Scientist: The target is a SnoaL-like domain-containing protein from Pseudomonadota.

Target sequence: MQAADPLAVVQRFFRRAGTAQDVSEIAELVSEDVDWFVAGDLETVPWIGRKAGRAGAAQFYAQIREQLISERFEITTFVAQGERVLALGELASRVRRTGKLIESEFAFDFVVKNGLITRFRLFEDSFAVAAACA

Starting binder sequence: SFSRRVIIYIMIMLIAEFEELMEKVDGEVVEEEIEEFLKLAEDAAEIFERLEESGDENAEELEDELYDIADAMDRIIDRIEEKAQ

Predicted starting complex, target first:
Amino acid sequence: MQAADPLAVVQRFFRRAGTAQDVSEIAELVSEDVDWFVAGDLETVPWIGRKAGRAGAAQFYAQIREQLISERFEITTFVAQGERVLALGELASRVRRTGKLIESEFAFDFVVKNGLITRFRLFEDSFAVAAACA
Amino acid sequence: SFSRRVIIYIMIMLIAEFEELMEKVDGEVVEEEIEEFLKLAEDAAEIFERLEESGDENAEELEDELYDIADAMDRIIDRIEEKAQ
């Protein structure tokens, strides 16, 4: 039960996102047919958009680690119902190339089936993100 | 690529998940894992104290060590979860 619990899977995902040396360890929690998307200015913001499979999930976190300095990341609320998990919180990340700061509230929206994330959405202030990358 | 506040949050999250897990598993089955986790938490506390006392000169090295400790703590939680199944 614990390994299949959607909340536990999402908590493990965030632990690995913050600690794992190899981003492939994060991607192990994602299904190959994952519905992974982050909306925004795709021409300006390199790490967002649609990602395919485990390789795409790993690429997302590799790009974030390469291009951003995380100054604050705090999940303030988890809401879990059935297979769906929401993680609400706040972040501040500095873009290495521009030196500009992204500050945003966020909501991550997950669906977890059979111990794997099958849907990933990050909702954030896409205007702030694009402005920091410009 | 991260601030001290981020690693503090990660540590709080790891400790909370460990405590939650201890409510669900037989401590005798995971006695070694409990000892390892608590030792790592103690090591992390000492590093946080050193960060408060030092200037910026050693901060990156100490923060990298905290991330290594956090990674080790995460792996212990995985082992406990596997034993609880």
């Amino acid at each position: 039960m614990q390994a299949a619990d959607p909340l536990a899977v999402v908590q493990r995902f965030f632990r690995r996102a913050g600690t794992a040396q190899d981003v492939s360890e994060i991607a192990e929690l994602v299904s190959e047919d994952v519905d992974w998307f982050v909306a925004g200015d795709l021409e300006t913001v390199p790490w967002i958009g649609r990602k395919a499979g485990r390789a795409g999930a790993a690429q997302f976190y590799a790009q974030i680690r390469e291009q951003l300095i995380s100054e604050r990341f705090e999940i303030t609320t988890f809401v879990a119902q059935g297979e769906r998990v929401l993680a609400l919180g706040e972040l501040a990340s500095r873009v290495r190339r521009t030196g500009k700061l992204i500050e945003s509230e966020f909501a991550f929206d997950f669906v977890v089936k059979n111990g794997l994330i099958t849907r990933f959405r990050l909702f954030e202030d896409s205007f702030a993100v694009a402005a920091a990358c410009a | 690529s991260f601030s001290r506040r981020v690693i503090i949050y990660i540590m709080i999250m790891l400790i909370a998940e460990f405590e939650e897990l201890m409510e669900k598993v037989d401590g005798e089955v995971v006695e070694e894992e409990i000892e390892e986790f608590l030792k790592l938490a103690e090591d992390a506390a000492e590093i946080f104290e050193r960060l408060e006392e030092s200037g910026d000169e050693n901060a990156e090295e100490l923060e990298d060590e905290l991330y290594d400790i956090a990674d080790a703590m995460d792996r212990i939680i995985d082992r406990i979860e596997e034993k609880a199944q």

Colleague: All the structures and outcomes here are computed predictions, untested by experiment.

Scientist: One variant puts glutamine in place of Tyr67, on the binder's third helix, and valine in place of the terminal Gln85. The old residues rest against the target's Gly18 and Ala3, respectively. Would you estimate that this strengthens, weakens or preserves binding?

Colleague: Weakens, by this estimate, with no reliable bound arrangement. Losing the aromatic ring against Gly18 could matter, but either edit may be responsible. The starting design remains the running best.

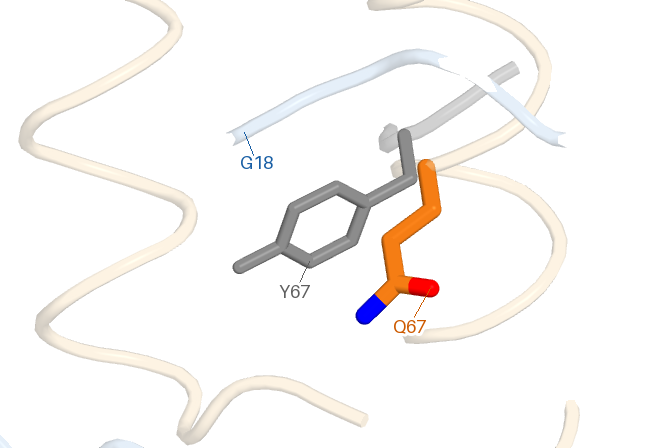
Glutamine in place of Tyr67 near the target's Gly18, with the old side chain gray, the new one orange and target residues blue. Here and below, any dashes link polar atoms that lie close in one sampled model; the discussion ignores those that don't recur across predictions.

Scientist: Take tyrosine in place of Phe2 and threonine in place of Ser3, in the binder's opening loop. Phe2 grazes the target's Ile69 and Ser70, while Ser3 hydrogen-bonds to the backbone of Ser70 and Glu71. Is predicted affinity enhanced?

Colleague: Yes, enhanced, and this becomes the running best. Tyr2 hydrogen-bonds to the backbone of the target's Ala17 and lies against Gly18 and Ser70. Thr3 keeps serine's bonds and adds another to Ser70, though the binder's Ala70 leaves the target's Thr19. The pair probably secures the loop, but this variant cannot divide the credit.

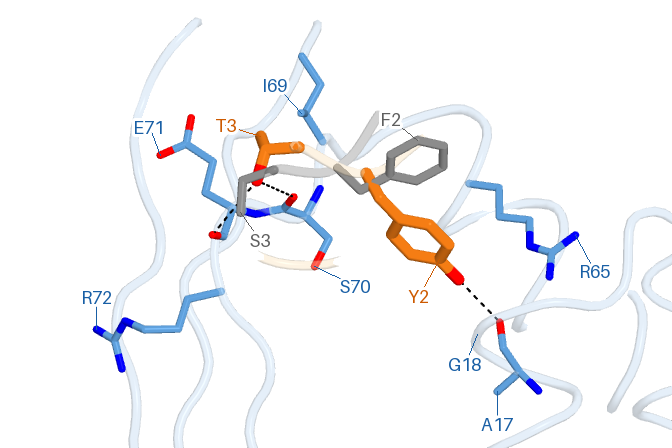
Tyrosine in place of Phe2 and threonine in place of Ser3, with target residues including Ala17, Gly18, Ser70 and Glu71.

Scientist: Ile8, on the binder's first helix, has no lasting contact with the target. Does modelled binding survive arginine in place of Ile8 intact?

Colleague: No, it weakens sharply, and the binder's placement becomes uncertain. Target contacts don't explain this. Perhaps the isoleucine supports the binder's own fold.

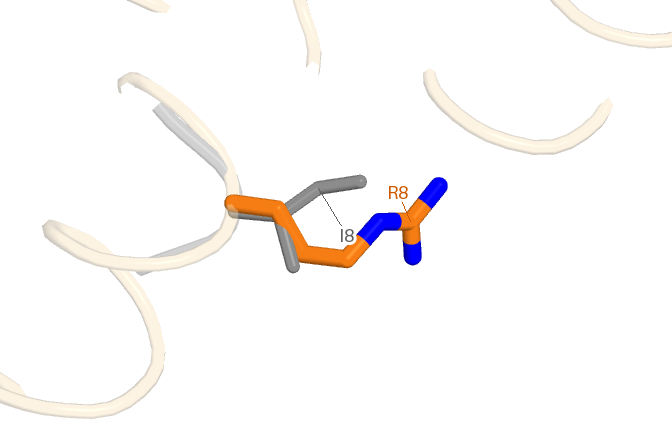
Arginine in place of Ile8, with no target residue close enough to draw.

Scientist: Val6, on that helix, nestles against the target's strand at Ser70, Glu71 and Arg72. Is threonine in place of Val6 a predicted improvement?

Colleague: No, a large regression, with no dependable docking. Threonine has nearly valine's shape but swaps a methyl for a hydroxyl, so this spot probably needs a nonpolar surface.

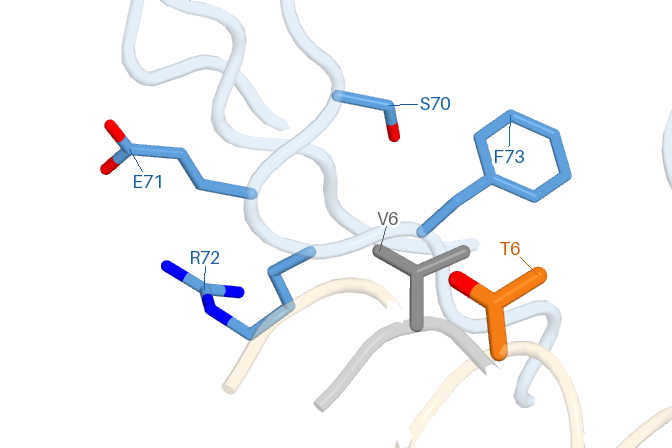
Threonine in place of Val6, beside the target's Ser70 through Phe73.

Scientist: The binder's neighbouring Arg5 forms a salt bridge with the target's Glu74 and leans on Arg72, despite their like charges. With glutamate in place of Arg5, does the modelled binder become less sticky?

Colleague: No, about equally sticky, so Arg5 stays. Glu5 still touches Arg72. Losing the salt bridge may be offset by removing the repulsion.

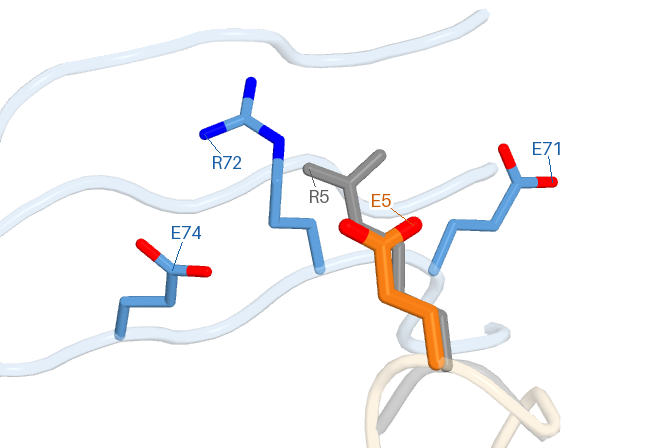
Glutamate in place of Arg5, with the target's Glu71, Arg72 and Glu74.

Scientist: Further along the first helix, Tyr9 covers the target's Phe73 and Glu74 and hydrogen-bonds to the backbone of Ile75. In which direction does isoleucine in place of Tyr9 push predicted binding?

Colleague: Steeply downward, leaving no trustworthy complex. Isoleucine is shorter and has neither ring nor hydroxyl, so it likely sacrifices both the packing and the bond to the strand.

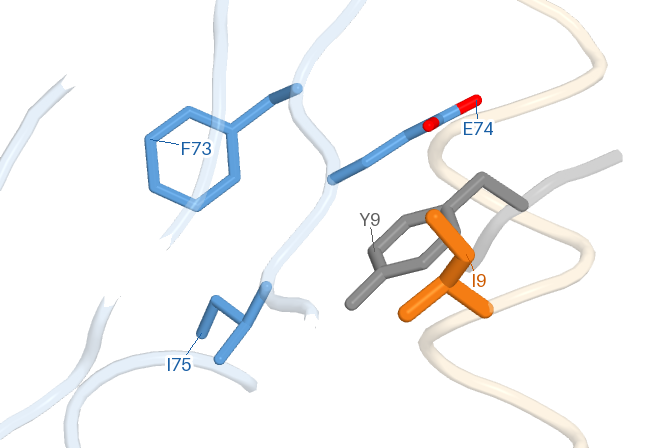
Isoleucine in place of Tyr9, with the target's Phe73, Glu74 and Ile75.

Scientist: The binder's Tyr2 bonds to the target's Ala17 backbone and touches Gly18 and Ser70. What is your best estimate for phenylalanine in place of Tyr2, keeping Thr3?

Colleague: It weakens binding greatly, by this estimate, and the docking becomes doubtful. Only the hydroxyl is removed, which suggests that it matters, at least alongside Thr3, and that threonine alone doesn't account for the earlier gain.

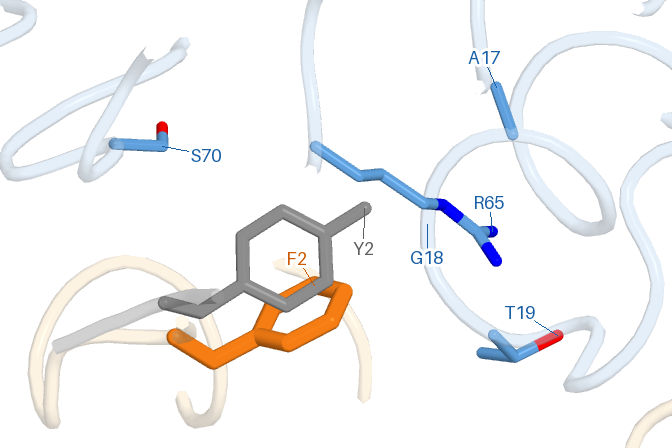
Phenylalanine in place of Tyr2, with target residues including Ala17, Gly18 and Ser70.

Scientist: Does glutamate in place of Val6, the binder residue against the target's Ser70 to Arg72, enhance computed affinity over the running best?

Colleague: No, it is much diminished, with no settled binding position. Even with Arg72 nearby, a carboxylate is probably costly to bury against the strand, which fits the threonine result.

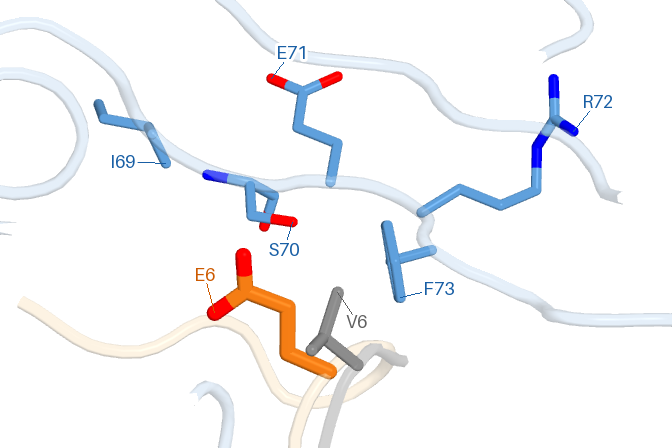
Glutamate in place of Val6, overlaid on the earlier design's pose, with the target's Ile69 through Phe73.

Scientist: Glu20, on the first helix, only brushes the target's Gln11. Does predicted binding survive histidine in place of Glu20 intact?

Colleague: No, it falls a long way, and no convincing complex emerges. So light a contact doesn't explain that, although losing a negative charge near this arginine-rich target helix might contribute.

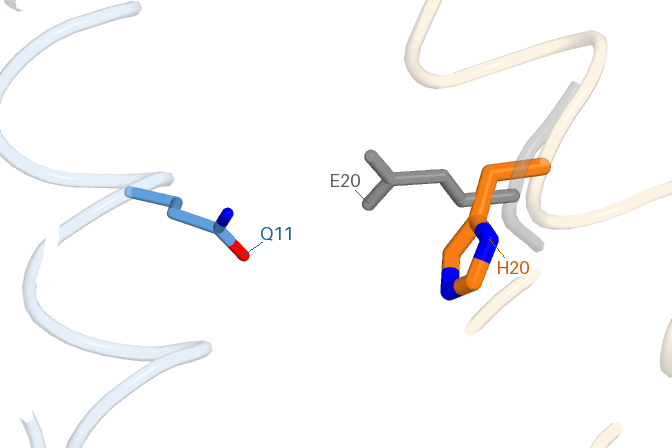
Histidine in place of Glu20, near the target's Gln11.

Scientist: The binder's Ser1 makes a backbone-to-backbone hydrogen bond with the target's Ser70. Does tyrosine in place of Ser1 improve modelled binding?

Colleague: No, it is neither better nor worse, and Ser1 stays. The bond persists, as it needs no particular side chain. Tyr1 reaches the target's Arg65 and the binder's Asp71 meets the target's Thr19, but these contacts apparently add little.

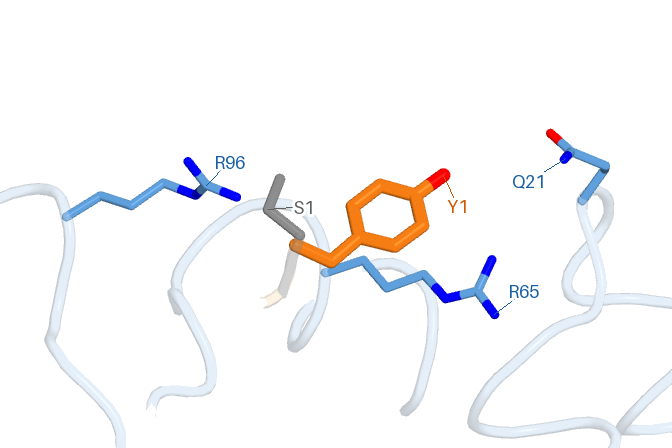
Tyrosine in place of Ser1, with the target's Gln21, Arg65 and Arg96.

Scientist: On the third helix, Asp74 lies against the target's Arg15 and forms a salt bridge with it. With asparagine in place of Asp74, is the binder predicted to be less sticky?

Colleague: No, stickier, making this the running best. Asn74 still lies against Arg15, now with a hydrogen bond, and the binder's Asp71 gains contact with the target's Thr19. The binder already offers Arg15 other acidic partners, so a neutral amide may keep the contact while easing the crowding of negative charges.

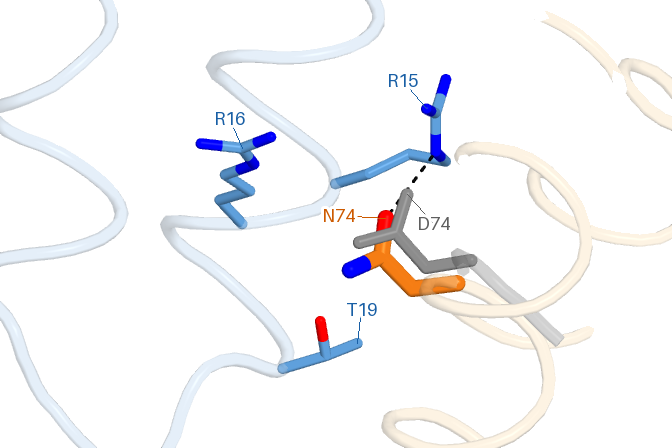
Asparagine in place of Asp74, with the target's Arg15, Arg16 and Thr19.

Scientist: Which way does alanine in place of Val6 push computed binding, given the binder valine's contact with the target's Ser70, Glu71 and Arg72?

Colleague: Far downward, with the binder's position unresolved. Alanine is nonpolar but probably too small to fill the space. With threonine and glutamate, that suggests the site needs both bulk and hydrophobicity.

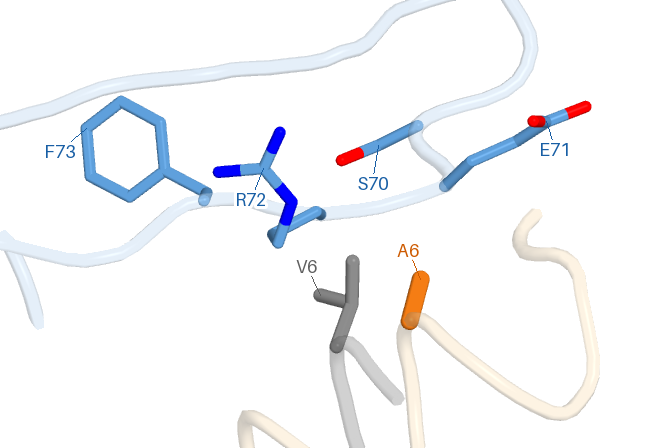
Alanine in place of Val6, beside the target's Ser70 through Phe73.

Scientist: Consider glutamine in place of Arg5 with aspartate in place of Glu81. The binder's Arg5 meets the target's Arg72 and Glu74, and Glu81, on the third helix, forms salt bridges with the target's Arg12 and Arg15. Would you expect binding to strengthen, weaken or hold?

Colleague: Weaken greatly, by this estimate, with no reliable docking. Since position 5 tolerates glutamate, I suspect the shorter Asp81 struggles to reach its arginines, but neither edit is tried alone.

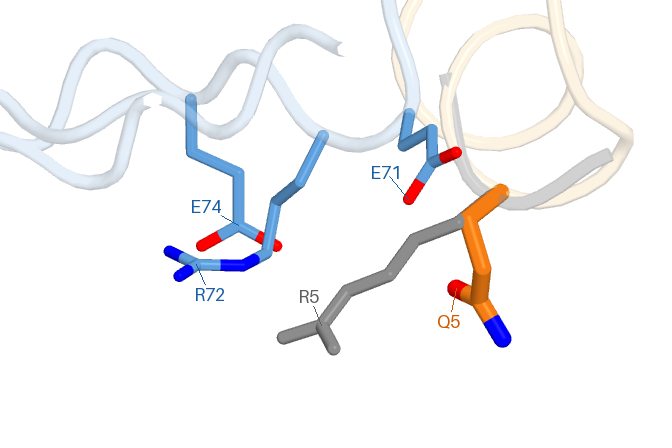
Glutamine in place of Arg5, with the target's Glu71, Arg72 and Glu74.

Scientist: The third helix's Arg75 forms a salt bridge with the target's Glu25. Does isoleucine in place of Arg75 enhance predicted affinity?

Colleague: No, it is diminished. Ile75 has no persistent target contact, and the binder's Glu17 stops packing against the target's Gln11. Reaching Glu25 seems to take a long, positive side chain.

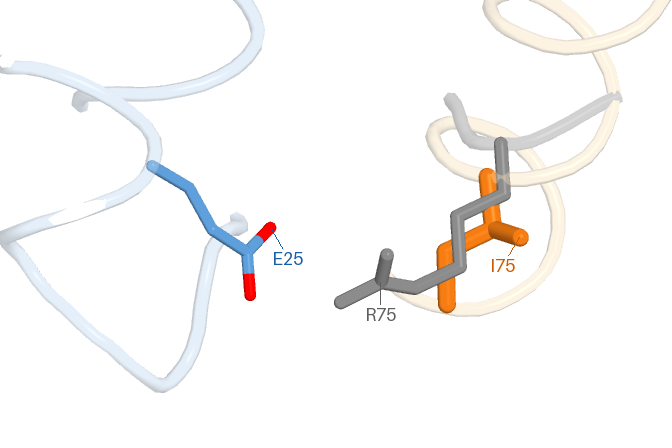
Isoleucine in place of Arg75, near the target's Glu25.

Scientist: Now take phenylalanine in place of Tyr67 and lysine in place of Arg75. In the running best, Tyr67 bonds to the target's backbone at Thr19 and Ala20 and touches Thr19 and Gln21, while Arg75 pairs with Glu25. Does modelled binding survive intact?

Colleague: Yes, about intact, though neither edit is kept. Lys75 preserves the salt bridge, and Phe67 retains only the Thr19 packing. The binder's Asn74 gains a hydrogen bond to Thr19, while its Thr3 loses one to the target's Ser70 and its Glu17 loses packing on Gln11 and Arg15. A ring and a positive charge may suffice here, though the edits could be offsetting each other.

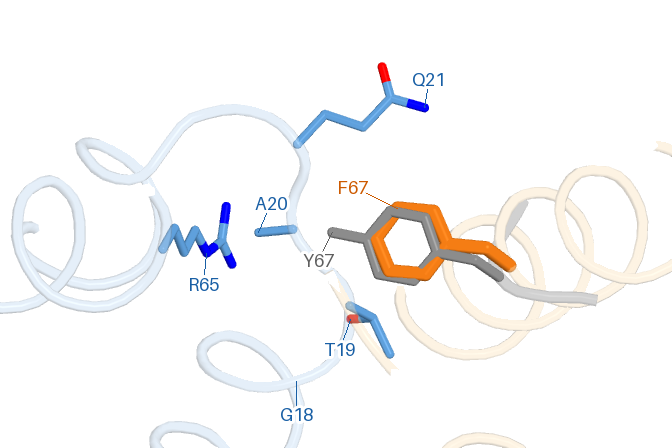
Phenylalanine in place of Tyr67, with target residues including Thr19, Ala20 and Gln21.

Scientist: Is tyrosine in place of Arg5, the binder residue that leans on the target's Arg72 and pairs with Glu74, a predicted improvement?

Colleague: No, a regression. Tyr5 merely skims the target's Glu71, and the binder's Thr3 loses a hydrogen bond to the Ser70 backbone. Glutamate also gives up the salt bridge but stays against Arg72, so the likelier problem is a rigid ring that fits the strand poorly.

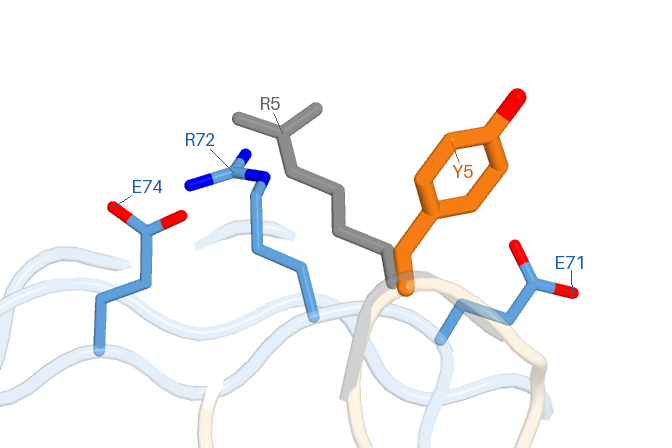
Tyrosine in place of Arg5, with the target's Glu71, Arg72 and Glu74.

Scientist: Another variant has glutamine in place of Glu17 and lysine in place of Ala70. The binder's Glu17 touches the target's Gln11 and forms a salt bridge with Arg15, while its Ala70 hardly reaches the target's Thr19. Does the modelled binder become less sticky?

Colleague: Yes, much less sticky, with no credible bound arrangement. Both edits make the binder more positive near the target's arginines, and lysine adds bulk. Either could be the cause.

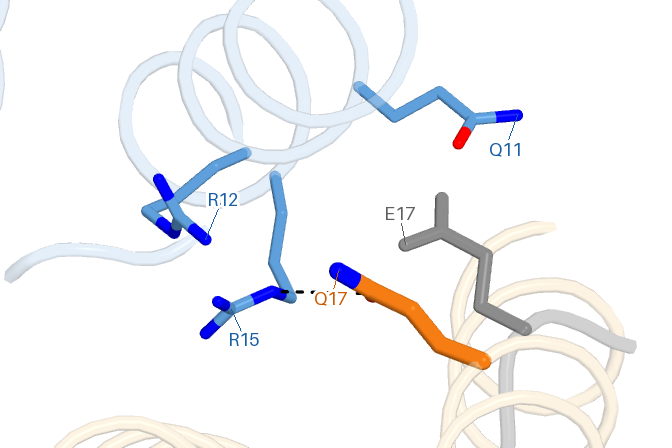
Glutamine in place of Glu17, with the target's Gln11, Arg12 and Arg15.

Scientist: Ile77, on the third helix, rests against the target's Arg15. In which direction does glutamine in place of Ile77 push predicted binding?

Colleague: Sharply downward, and the docking is uncertain. Arginine has a hydrocarbon stem that isoleucine can cover, and a polar amide probably does that poorly. The binder's own packing might suffer too.

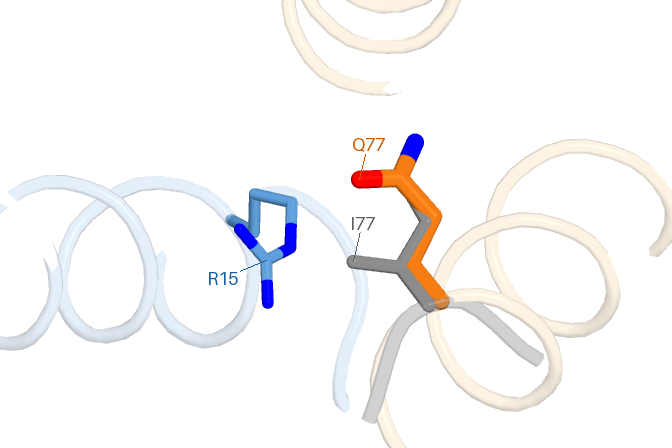
Glutamine in place of Ile77, beside the target's Arg15.

Scientist: The binder's adjacent Asp78 forms salt bridges with the target's Arg12, Arg15 and Arg16. By your best estimate, does glutamate in place of Asp78 strengthen, weaken or preserve binding?

Colleague: It strengthens binding greatly, by this estimate, and becomes the running best. Glu78 keeps only the Arg16 salt bridge and packs against Arg12. The extra methylene may allow a more comfortable fit, though the contacts alone don't explain so large a gain.

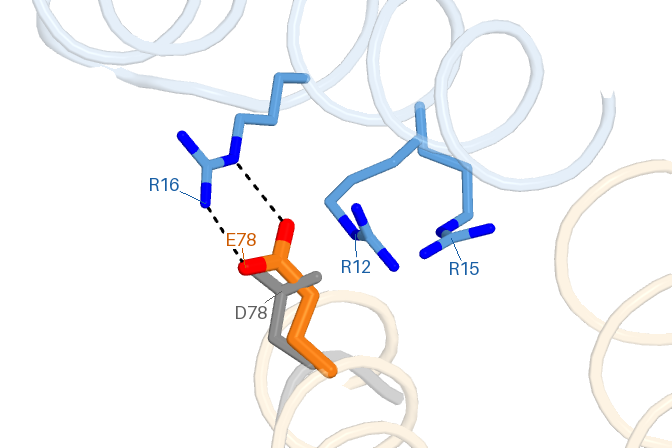
Glutamate in place of Asp78, with the target's Arg12, Arg15 and Arg16.

Scientist: Which design is best overall?

Colleague: That one, carrying Tyr2, Thr3, Asn74 and Glu78. Its interface is modelled with confidence, and it is predicted to bind far better than the starting design.

Final binder sequence: SYTRRVIIYIMIMLIAEFEELMEKVDGEVVEEEIEEFLKLAEDAAEIFERLEESGDENAEELEDELYDIADAMNRIIERIEEKAQ

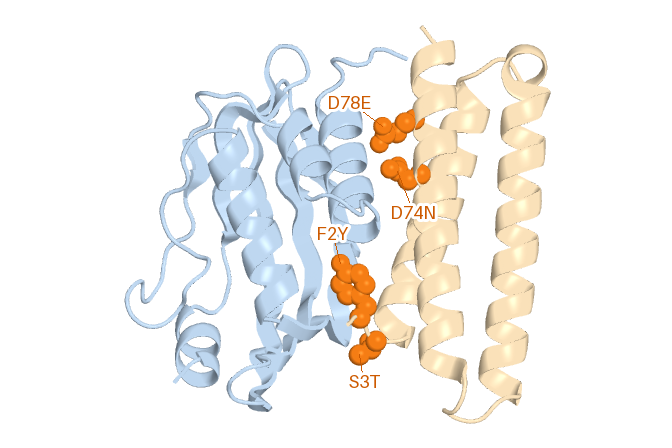
The final complex, with the target pale blue, the binder pale orange and side chains that differ from the start as orange spheres.

Scientist: What does this target want from a binder?

Colleague: Along the target's strand from Ser70 to Ile75, the predictions favor backbone hydrogen bonds from the binder's opening loop, valine's nonpolar bulk at position 6 and tyrosine at 9. They also favor tyrosine at 2 alongside Thr3, although its bond to the target's Ala17 is absent from the final model.

Around the target's Arg12, Arg15 and Arg16, they favor a mixture. The binder's Met13, Leu14 and Ile77 give Arg15 nonpolar cover, neutral Asn74 hydrogen-bonds to it, and glutamates at 17, 78 and 81 supply charge, though only 78 is tested alone. Binder position 75 suits a long positive side chain facing the target's Glu25, and 67 seems to suit an aromatic ring.

The predictions argue against polar or smaller residues at binder position 6, glutamine at 77 and a ring at 5. They also caution against assuming that Ile8 and Glu20 are free to change because they make little contact, or that more salt bridges mean higher predicted affinity.